Side-chain fit between a helical minibinder and a tick lipid-recognition protein

The target was an MD-2-related lipid-recognition domain-containing protein from hard ticks (Ixodidae), possibly a single domain of it, with the sequence: MIRFAITVLLLGLALGQRRNIAYEDCGCNAKILSVEIEPCDSDPCVLKRGTTSKIHFTLIADQDSETASLSASIRMFLGFMMPIPGLESNLCKDIIQCPVVKGKTYTGVMEVAVPSFAPSMETSVQIKIVGDKGVSICTKSNVLIE

The starting design was a minibinder of 67 residues: NEAAGGGTPAQRRERRRQIRELMEIYVIIMERMEALGDSDQELSMRLFELAAQVHEAAVEIEAADNQ

The two are predicted to dock like this:
């Protein structure tokens, strides 16, 4: 039993391109089972300019909803949040199956390109998902852009 | 103590004015990106690049205040 658990941990470390991230809850009504960034080897995750990262999530839905709208923003100058472009806001298109059913578990993967012009900084990213009945997910996570 | 305030009072006032001007530009960019939403992803990316340039300019000016 102990050897099996150690083996599973070492295999996870060997795949070390994928990391569970710390986040601040800013208004979640859904339950987050996991959020992981790939690649990520540290806390905060280092996101390299000109590369693409994958965000893997698993959550339990808080509401029945025909829609699921994603918005993302990054803290920049004087703490202002700037919208992050290039993301598909309609999660129902290719990321999750809609309609969303309250209490059901949803797993998805989002790809995020880090543009080569992004400033080098440690900052925070806010992610919101909104359904027909209001905010489902609100998280803030620290990242280091290089 | 020069380290506490960087430069003369006139220089610090000028840097604060420059920061306010950059903030006004930043807000305009943000408002345009919000108005576009998903309707023009290519323009939104170009506007985001301008915002990054405003950010870097502001950081450079603030670094002079803290020197």
């Amino acid at each position: 039993m102990i050897r099996f658990a150690i083996t599973v941990l070492l295999l996870g470390l060997a795949l070390g391109q994928r990391r569970n991230i710390a986040y601040e809850d800013c208004g979640c009504n859904a339950k987050i089972l996991s959020v992981e960034i790939e690649p990520c080897d540290s806390d905060p995750c280092v996101l390299k300019r000109g590369t693409t990262s994958k965000i893997h999530f698993t959550l339990i839905a808080d509401q029945d909803s025909e829609t699921a709208s994603l918005s993302a923003s990054i803290r920049m100058f004087l703490g202002f949040m700037m919208p992050i472009p290039g993301l598909e806001s309609n999660l129902c298109k290719d990321i999750i199956q809609c309609p969303v059913v309250k209490g059901k578990t949803y797993t998805g993967v989002m790809e995020v390109a880090v543009p080569s012009f992004a400033p080098s900084m440690e900052t925070s990213v806010q992610i919101k998902i909104v359904g027909d009945k209001g905010v489902s997910i609100c998280t803030k996570s620290n990242v280091l852009i290089e | 103590n020069e380290a506490a305030g960087g430069g003369t009072p006139a220089q610090r006032r000028e840097r604060r004015r420059q920061i306010r001007e950059l903030m006004e530009i930043y807000v305009i960019i943000m408002e345009r990106m919000e108005a576009l939403g998903d309707s023009d992803q290519e323009l939104s990316m170009r506007l985001f690049e301008l915002a990054a340039q405003v950010h870097e300019a502001a950081v450079e000016i603030e670094a002079a205040d803290n020197q």

The site was largely hydrophobic. The target's strands supplied Ile74, Met76, Phe77, Phe80, Met81, Met82, Pro83 and Met121, and its loops supplied Leu78, Ile84, Pro85, Leu87, Glu88, Ser89, Pro115, Phe117, Ala118 and Pro119. The binder met this surface with two helices and their connecting loop. Every residue named here from 74 upward belongs to the target, and every lower one to the binder.

All structures and effects described here were computed, and none rests on a binding measurement. Each design was made from, and compared with, the best one so far, called the reference; initially this was the starting design.

The first design combined Met45→Tyr and Phe48→Tyr in the binder's second helix, and was predicted to be highly damaging. In the reference, both residues lay against the target's Pro85 and Phe117, and Phe48 also reached Ile74 and Met82. The variant could not be placed reliably on the target. Each tyrosine brought a hydroxyl group toward a nonpolar surface, where it may have lacked room or a hydrogen-bond partner, but the two effects could not be separated.

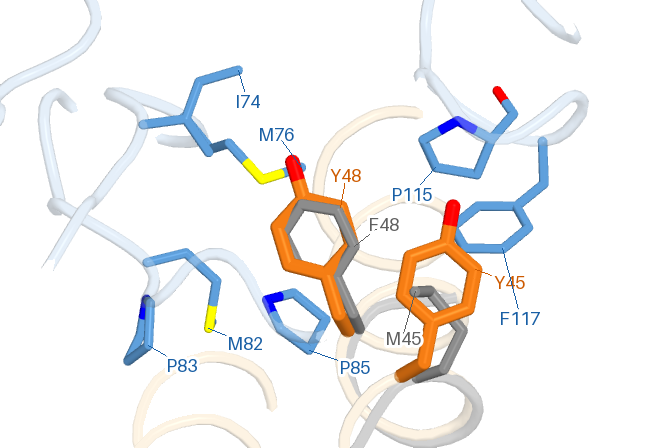
Met45→Tyr and Phe48→Tyr, laid onto the earlier pose near the target's Met82, Pro85 and Phe117, with old side chains gray, new ones orange and target residues blue. Only one of the repeated predictions is pictured each time, with dashes for its possible hydrogen bonds; the text follows the consensus of the predictions, so the two can differ.

Ser44→Lys with Glu49→Asp, also in the second helix, was predicted to do severe damage. Ser44 had only grazed the target's Pro85, while Glu49 had rested against Phe117. Lysine introduced a long, charged side chain, and aspartate shortened an existing one. With no dependable model of the complex, this design alone could not show which mattered.

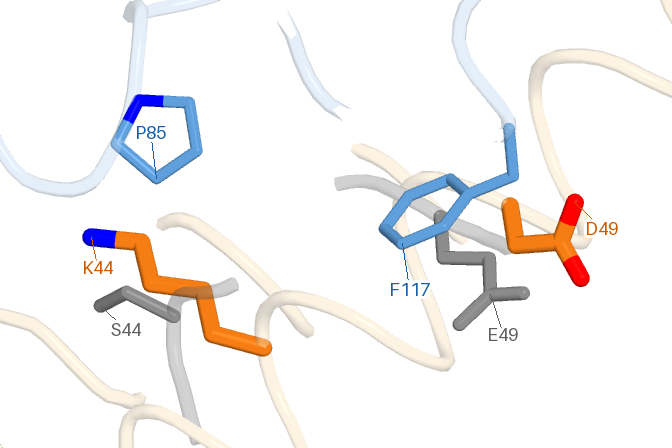
Ser44→Lys and Glu49→Asp beside the target's Pro85 and Phe117.

On its own, Met45→Gln was predicted to be strongly damaging. Methionine had bridged the target's Pro85 and Phe117, whereas glutamine kept only the proline. The two side chains are similar in length, so the likely fault was chemical: a polar amide is a poorer partner than a thioether for an exposed aromatic ring.

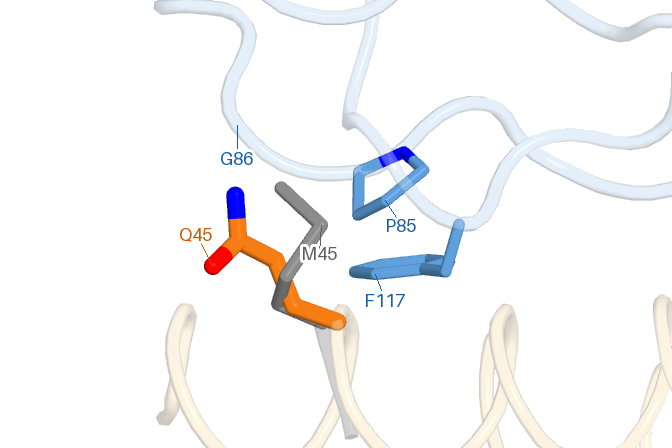
Met45→Gln with the target's Pro85, Gly86 and Phe117.

Heavy damage was predicted for Glu34→Tyr together with Phe48→Trp. Glu34, in the first helix, had been at the fringe of the target's Pro83, while Phe48 had sat among Ile74, Met82, Pro85 and Phe117. No credible binding arrangement emerged. Tryptophan may have been too broad for the space that phenylalanine filled, although the new tyrosine could also have contributed.

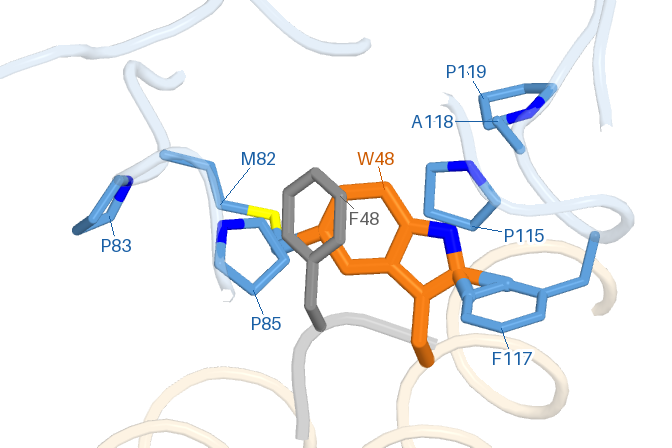
Phe48→Trp among the target's Met82, Pro85, Pro115 and Phe117.

Ala51→Gly, in the second helix, was predicted to be tolerated, with no appreciable change, and the reference was kept. Removing the methyl group left only a faint contact with the target's Met82. Elsewhere the binder's Met30 lost Met82 and its Met23 gained Phe77. The methyl group apparently contributed little, perhaps because larger neighbours already covered Met82.

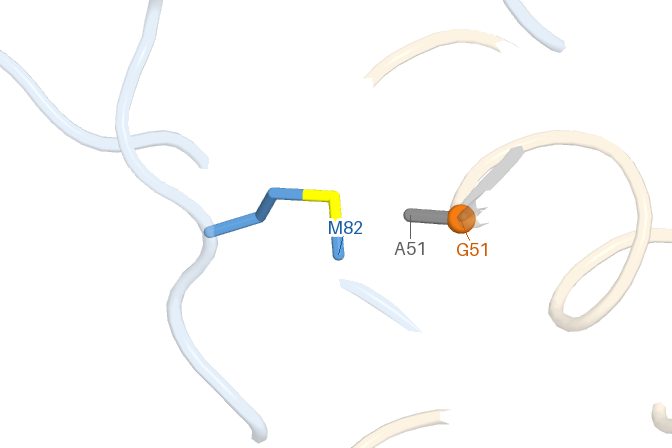
Ala51→Gly next to the target's Met82.

The pairing of Ser44→Tyr and Phe48→Val was predicted to be very damaging. It put a large ring where serine had just brushed the target's Pro85, and removed the ring that had spanned Ile74, Met82, Pro85 and Phe117. The modelled position of the binder became uncertain. Valine is short and branches near the backbone, so it could have left a cavity, but crowding by the tyrosine was also possible.

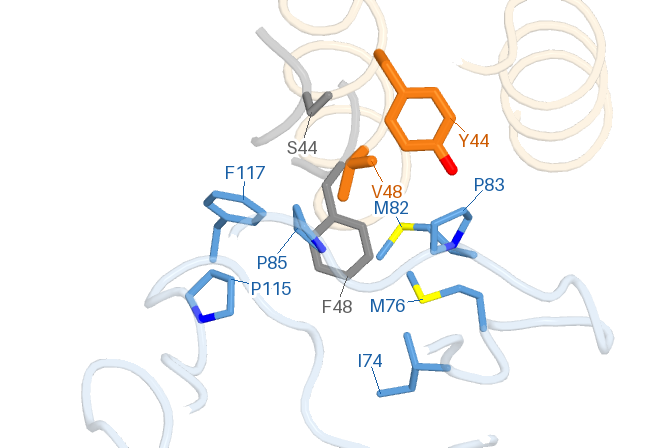
Ser44→Tyr and Phe48→Val facing the target's Ile74, Met82, Pro85 and Phe117.

Tested alone, Glu49→Asp was again predicted to be highly damaging, so the earlier pair had not needed its lysine to fare badly. Aspartate still touched the target's Phe117, and the only contact lost was between the binder's Ala52 and Pro119. That small difference did not explain so large an effect. Aspartate offers less hydrocarbon to a ring and favors helices less than glutamate does, and either property may have played a part.

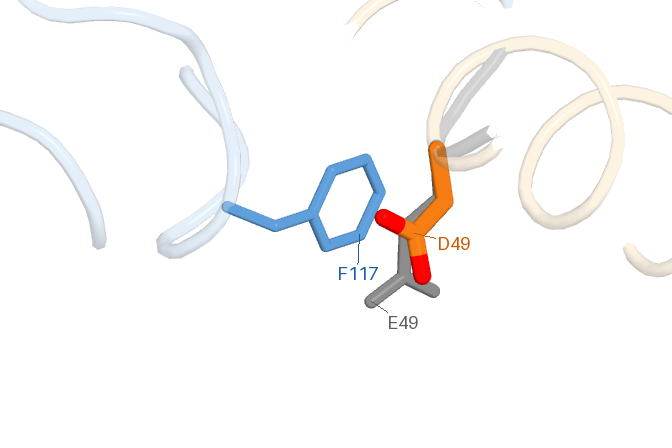
Glu49→Asp against the target's Phe117.

A design carrying Tyr26→Ser and Ala52→Tyr was predicted to suffer major damage. Tyr26 had projected from the first helix onto the target's Met76, Phe77, Phe80 and Met82, and Ala52 had met Pro119 from the second. The variant had no well-defined pose. Serine could hardly replace the broad surface of an aromatic ring, which offered one explanation; the effect of tyrosine at position 52 remained unresolved.

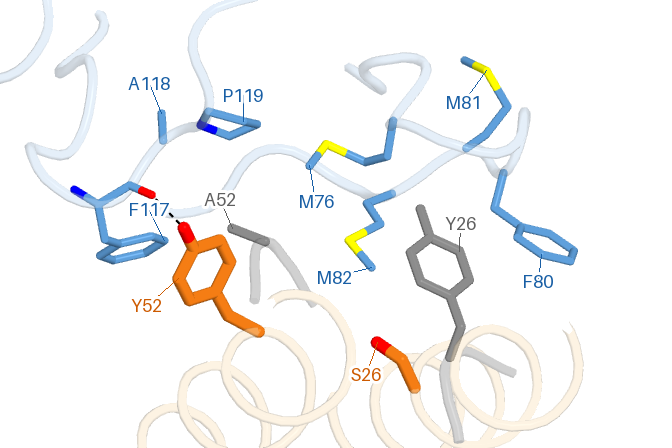
Tyr26→Ser and Ala52→Tyr with the target's Met76, Phe80, Met82, Phe117 and Pro119.

For Met33→Ala with Glu49→Arg, the prediction was also one of severe damage. Met33, late in the first helix, had covered the target's Met82, Pro83 and Pro85, a stretch that alanine was probably too small to span. Arginine reversed the charge of the residue beside Phe117. Since the complex could not be modelled with confidence, either substitution or both might have been responsible.

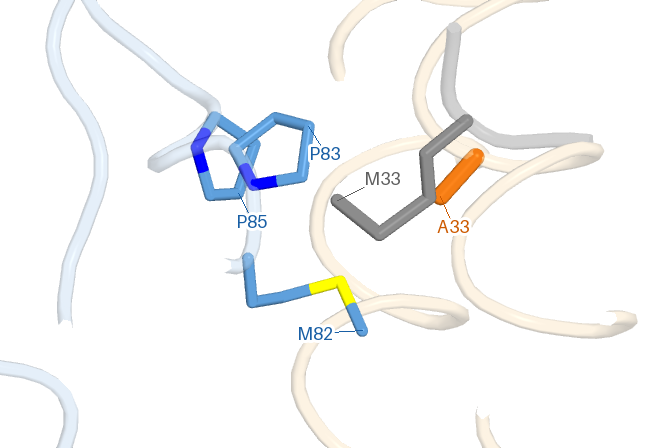
Met33→Ala, laid onto the earlier pose, by the target's Met82, Pro83 and Pro85.

Tyr26→Glu combined with Phe48→Val was predicted to be seriously damaging. Each helix lost an aromatic residue that had touched the target's Met82, and no trustworthy pose remained. Placing a carboxylate among Met76, Phe77 and Phe80 would be expected to cost hydration with little in return, while valine would fill less of the space near Pro85 and Phe117. Their separate shares were unknown.

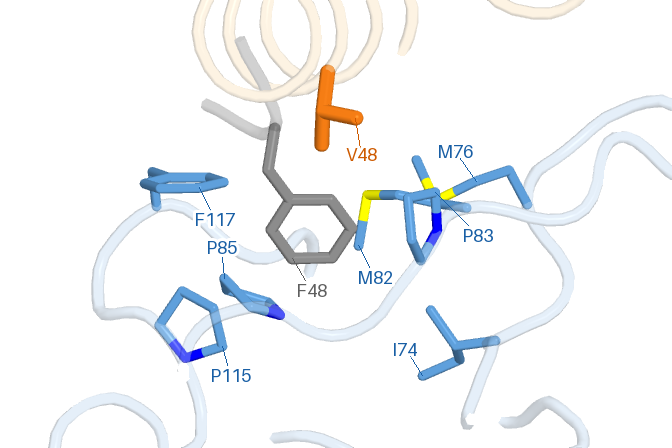
Phe48→Val near the target's Ile74, Met82, Pro85 and Phe117.

Tyr26→Phe was predicted to be clearly advantageous, and this design became the reference. Phenylalanine kept the same target partners as tyrosine: Met76, Phe77, Phe80 and Met82. Meanwhile the binder's Val54 gained Phe77, and its Ala52 drew back from Pro119. The substitution removed only a hydroxyl group, which suggested that this patch suited a wholly nonpolar ring. The poor designs containing serine or glutamate here were consistent with that reading.

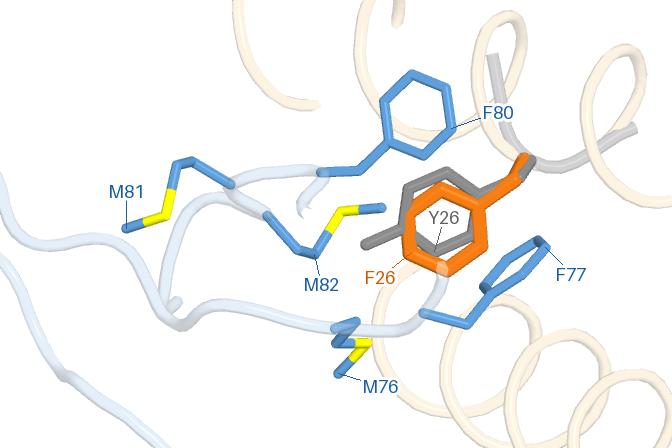
Tyr26→Phe among the target's Met76, Phe77, Phe80 and Met82.

Introduced singly into the new reference, Ser44→Tyr was predicted to be highly damaging. Tyrosine made fuller contact with the target's Pro85 than serine had, but the binder's Met33 lost Pro83 and Pro85, and its loop residue Asp38 lost a hydrogen bond to Ser89. The ring seemed to win its own contact by displacing that end of the binder. Lack of room would also fit the earlier designs with lysine or tyrosine here, although each had carried a second substitution.

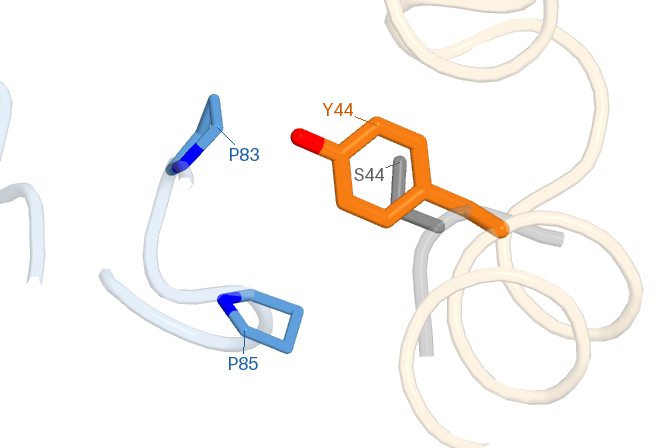
Ser44→Tyr beside the target's Pro83 and Pro85.

Met33→Leu together with Ala52→Phe was predicted to be plainly advantageous, and both were carried into the next reference. Leucine retained the target's Met82 and Pro83 but gave up Pro85. Where alanine had only skimmed Phe117 and Pro119, phenylalanine engaged both and extended to Ile74, Met76, Ala118 and Met121, apparently filling a vacant hydrophobic hollow.

In the first helix, Ile19 gained the target's Phe77, Ile29 gained Met82 and Met30 gained Pro83; in the second, Val54 lost Phe77 and His55 lost Pro119. The contacts pointed toward the new ring, but the improvement belonged to the pair. Tyrosine at position 52 might earlier have been undone by its hydroxyl or by the accompanying loss of the ring at 26.

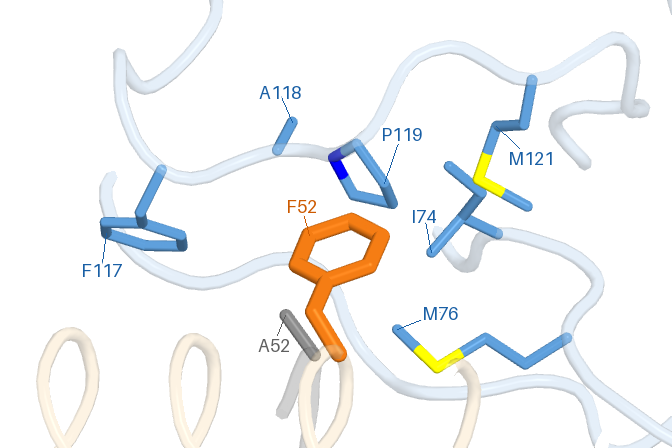
Ala52→Phe amid the target's Ile74, Met76, Phe117, Ala118, Pro119 and Met121.

Phe52→Leu was predicted to be damaging, distinctly though not drastically, so phenylalanine stayed. Leucine held the target's Met76, Phe117 and Pro119 but fell short of Ile74, Ala118 and Met121. The binder's Phe48 gained Pro83, while its Met30 lost that residue and both Ile19 and Glu62 lost Phe77. This single substitution isolated position 52 and suggested that the hollow rewarded the reach and flat shape of a ring, beyond hydrophobicity alone.

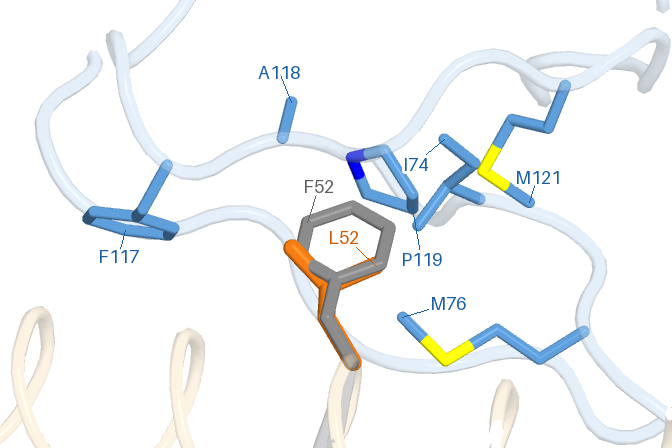
Phe52→Leu with the target's Ile74, Met76, Phe117, Pro119 and Met121.

In the first helix, Ile19→Leu was predicted to be tolerated without benefit and was not retained. Leucine made only glancing contact with the target's Phe77, on which isoleucine had rested. The binder's Arg20 gained Leu78 and Phe80, its Met23 exchanged Leu78 for Met76, and its Phe26 lost Met76 and Phe77. These gains and losses may have offset one another.

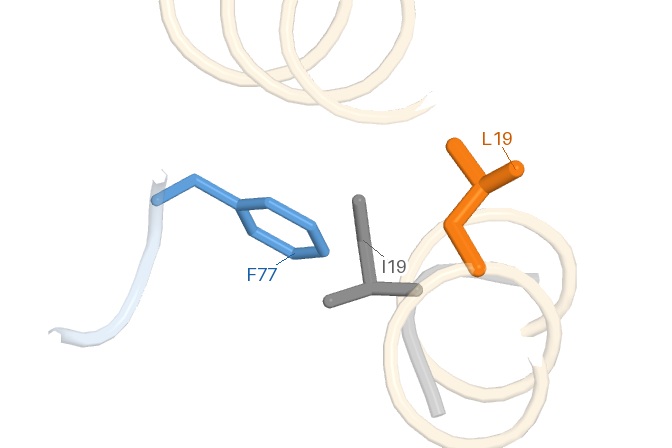
Ile19→Leu near the target's Phe77, with the old binder laid onto the new pose.

Met30→Leu was likewise predicted to be tolerated, leaving the reference unchanged. Leucine lay against the target's Met82 and Pro83 just as methionine had, although the neighbouring Ile29 lost Met82. A medium-sized hydrophobic side chain appeared sufficient here, with no special need for sulfur.

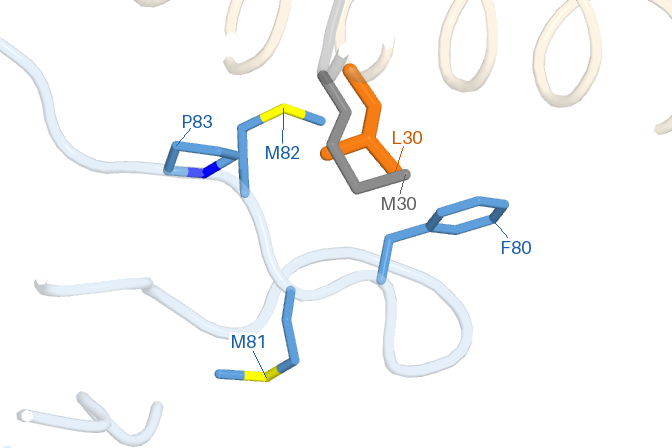
Met30→Leu alongside the target's Phe80, Met81, Met82 and Pro83.

No real change was predicted for Glu62→Ser, a tolerated substitution near the end of the second helix that was not adopted. Serine, like glutamate, touched the target's Phe77. Neither the charge nor the length of glutamate therefore seemed important at this edge of the interface.

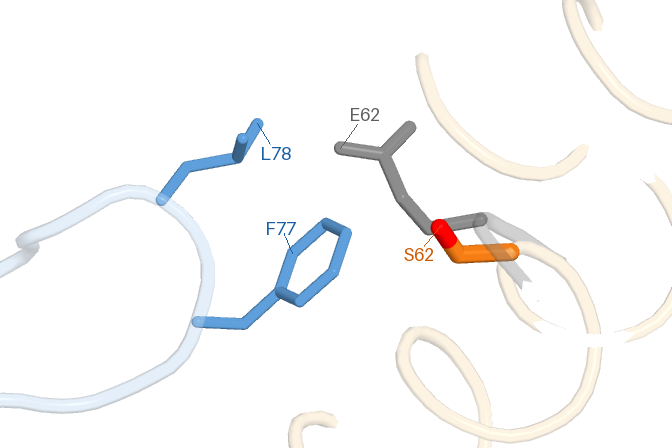
Glu62→Ser by the target's Phe77 and Leu78.

Leu33→Met with Glu62→Ile was predicted to be tolerated, about level with the reference, which was kept. The restored methionine held the target's Met82 and traded Pro83 for Pro85, while isoleucine met Leu78 in place of Phe77. The binder's Met23 and Val54 gained Phe77, but Ile19 lost it, Val27 lost Phe80 and Ile29 lost Met82. Unless the two substitutions cancelled, leucine at position 33 had added little, which supported Phe52 as the main source of the earlier gain.

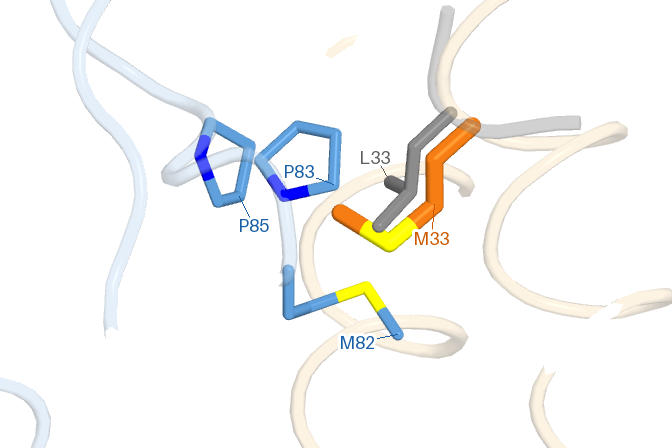
Leu33→Met against the target's Met82, Pro83 and Pro85.

The best design overall carried Tyr26→Phe, Met33→Leu and Ala52→Phe. It was predicted to be far better than the starting design, and its interface was modelled with confidence. Its sequence was: NEAAGGGTPAQRRERRRQIRELMEIFVIIMERLEALGDSDQELSMRLFELAFQVHEAAVEIEAADNQ

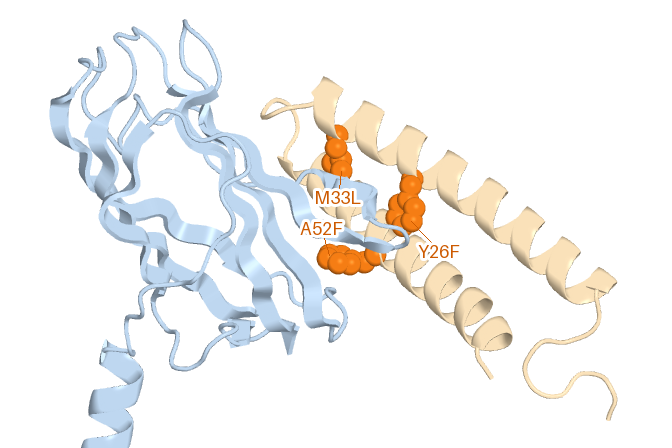
The whole final complex, with the target pale blue, the binder pale orange and the side chains that differ from the start as orange spheres.

The predictions favored a binder that laid three nonpolar rings on this target. Phe26 covered the target's Met76, Phe77, Phe80 and Met82, and did better than tyrosine. Phe52 filled the hollow between Ile74, Met76, Phe117, Pro119 and Met121, and did better than leucine. Phe48 lay among Ile74, Met76, Met82, Ile84, Pro85, Pro115 and Phe117; every design that replaced it fared badly, though always with another substitution present.

Around these rings, the predictions favored methionine at 45 and glutamate at 49 beside the target's Phe117, a small residue at 44 beside Pro85, and leucine or methionine at 30 and 33 along Met82. Hydrogen bonds from the binder's Asp38 to Ser89 and from its His55 to the backbone of Phe77 were present in both the starting and final models, but were not tested directly. Positions 19, 51 and 62 accepted the alternatives tried. The changes to avoid, on these predictions, were polar groups on the hydrophobic face, smaller replacements for the rings, shortening Glu49, and bulk at position 44, where a new contact came at the expense of existing ones.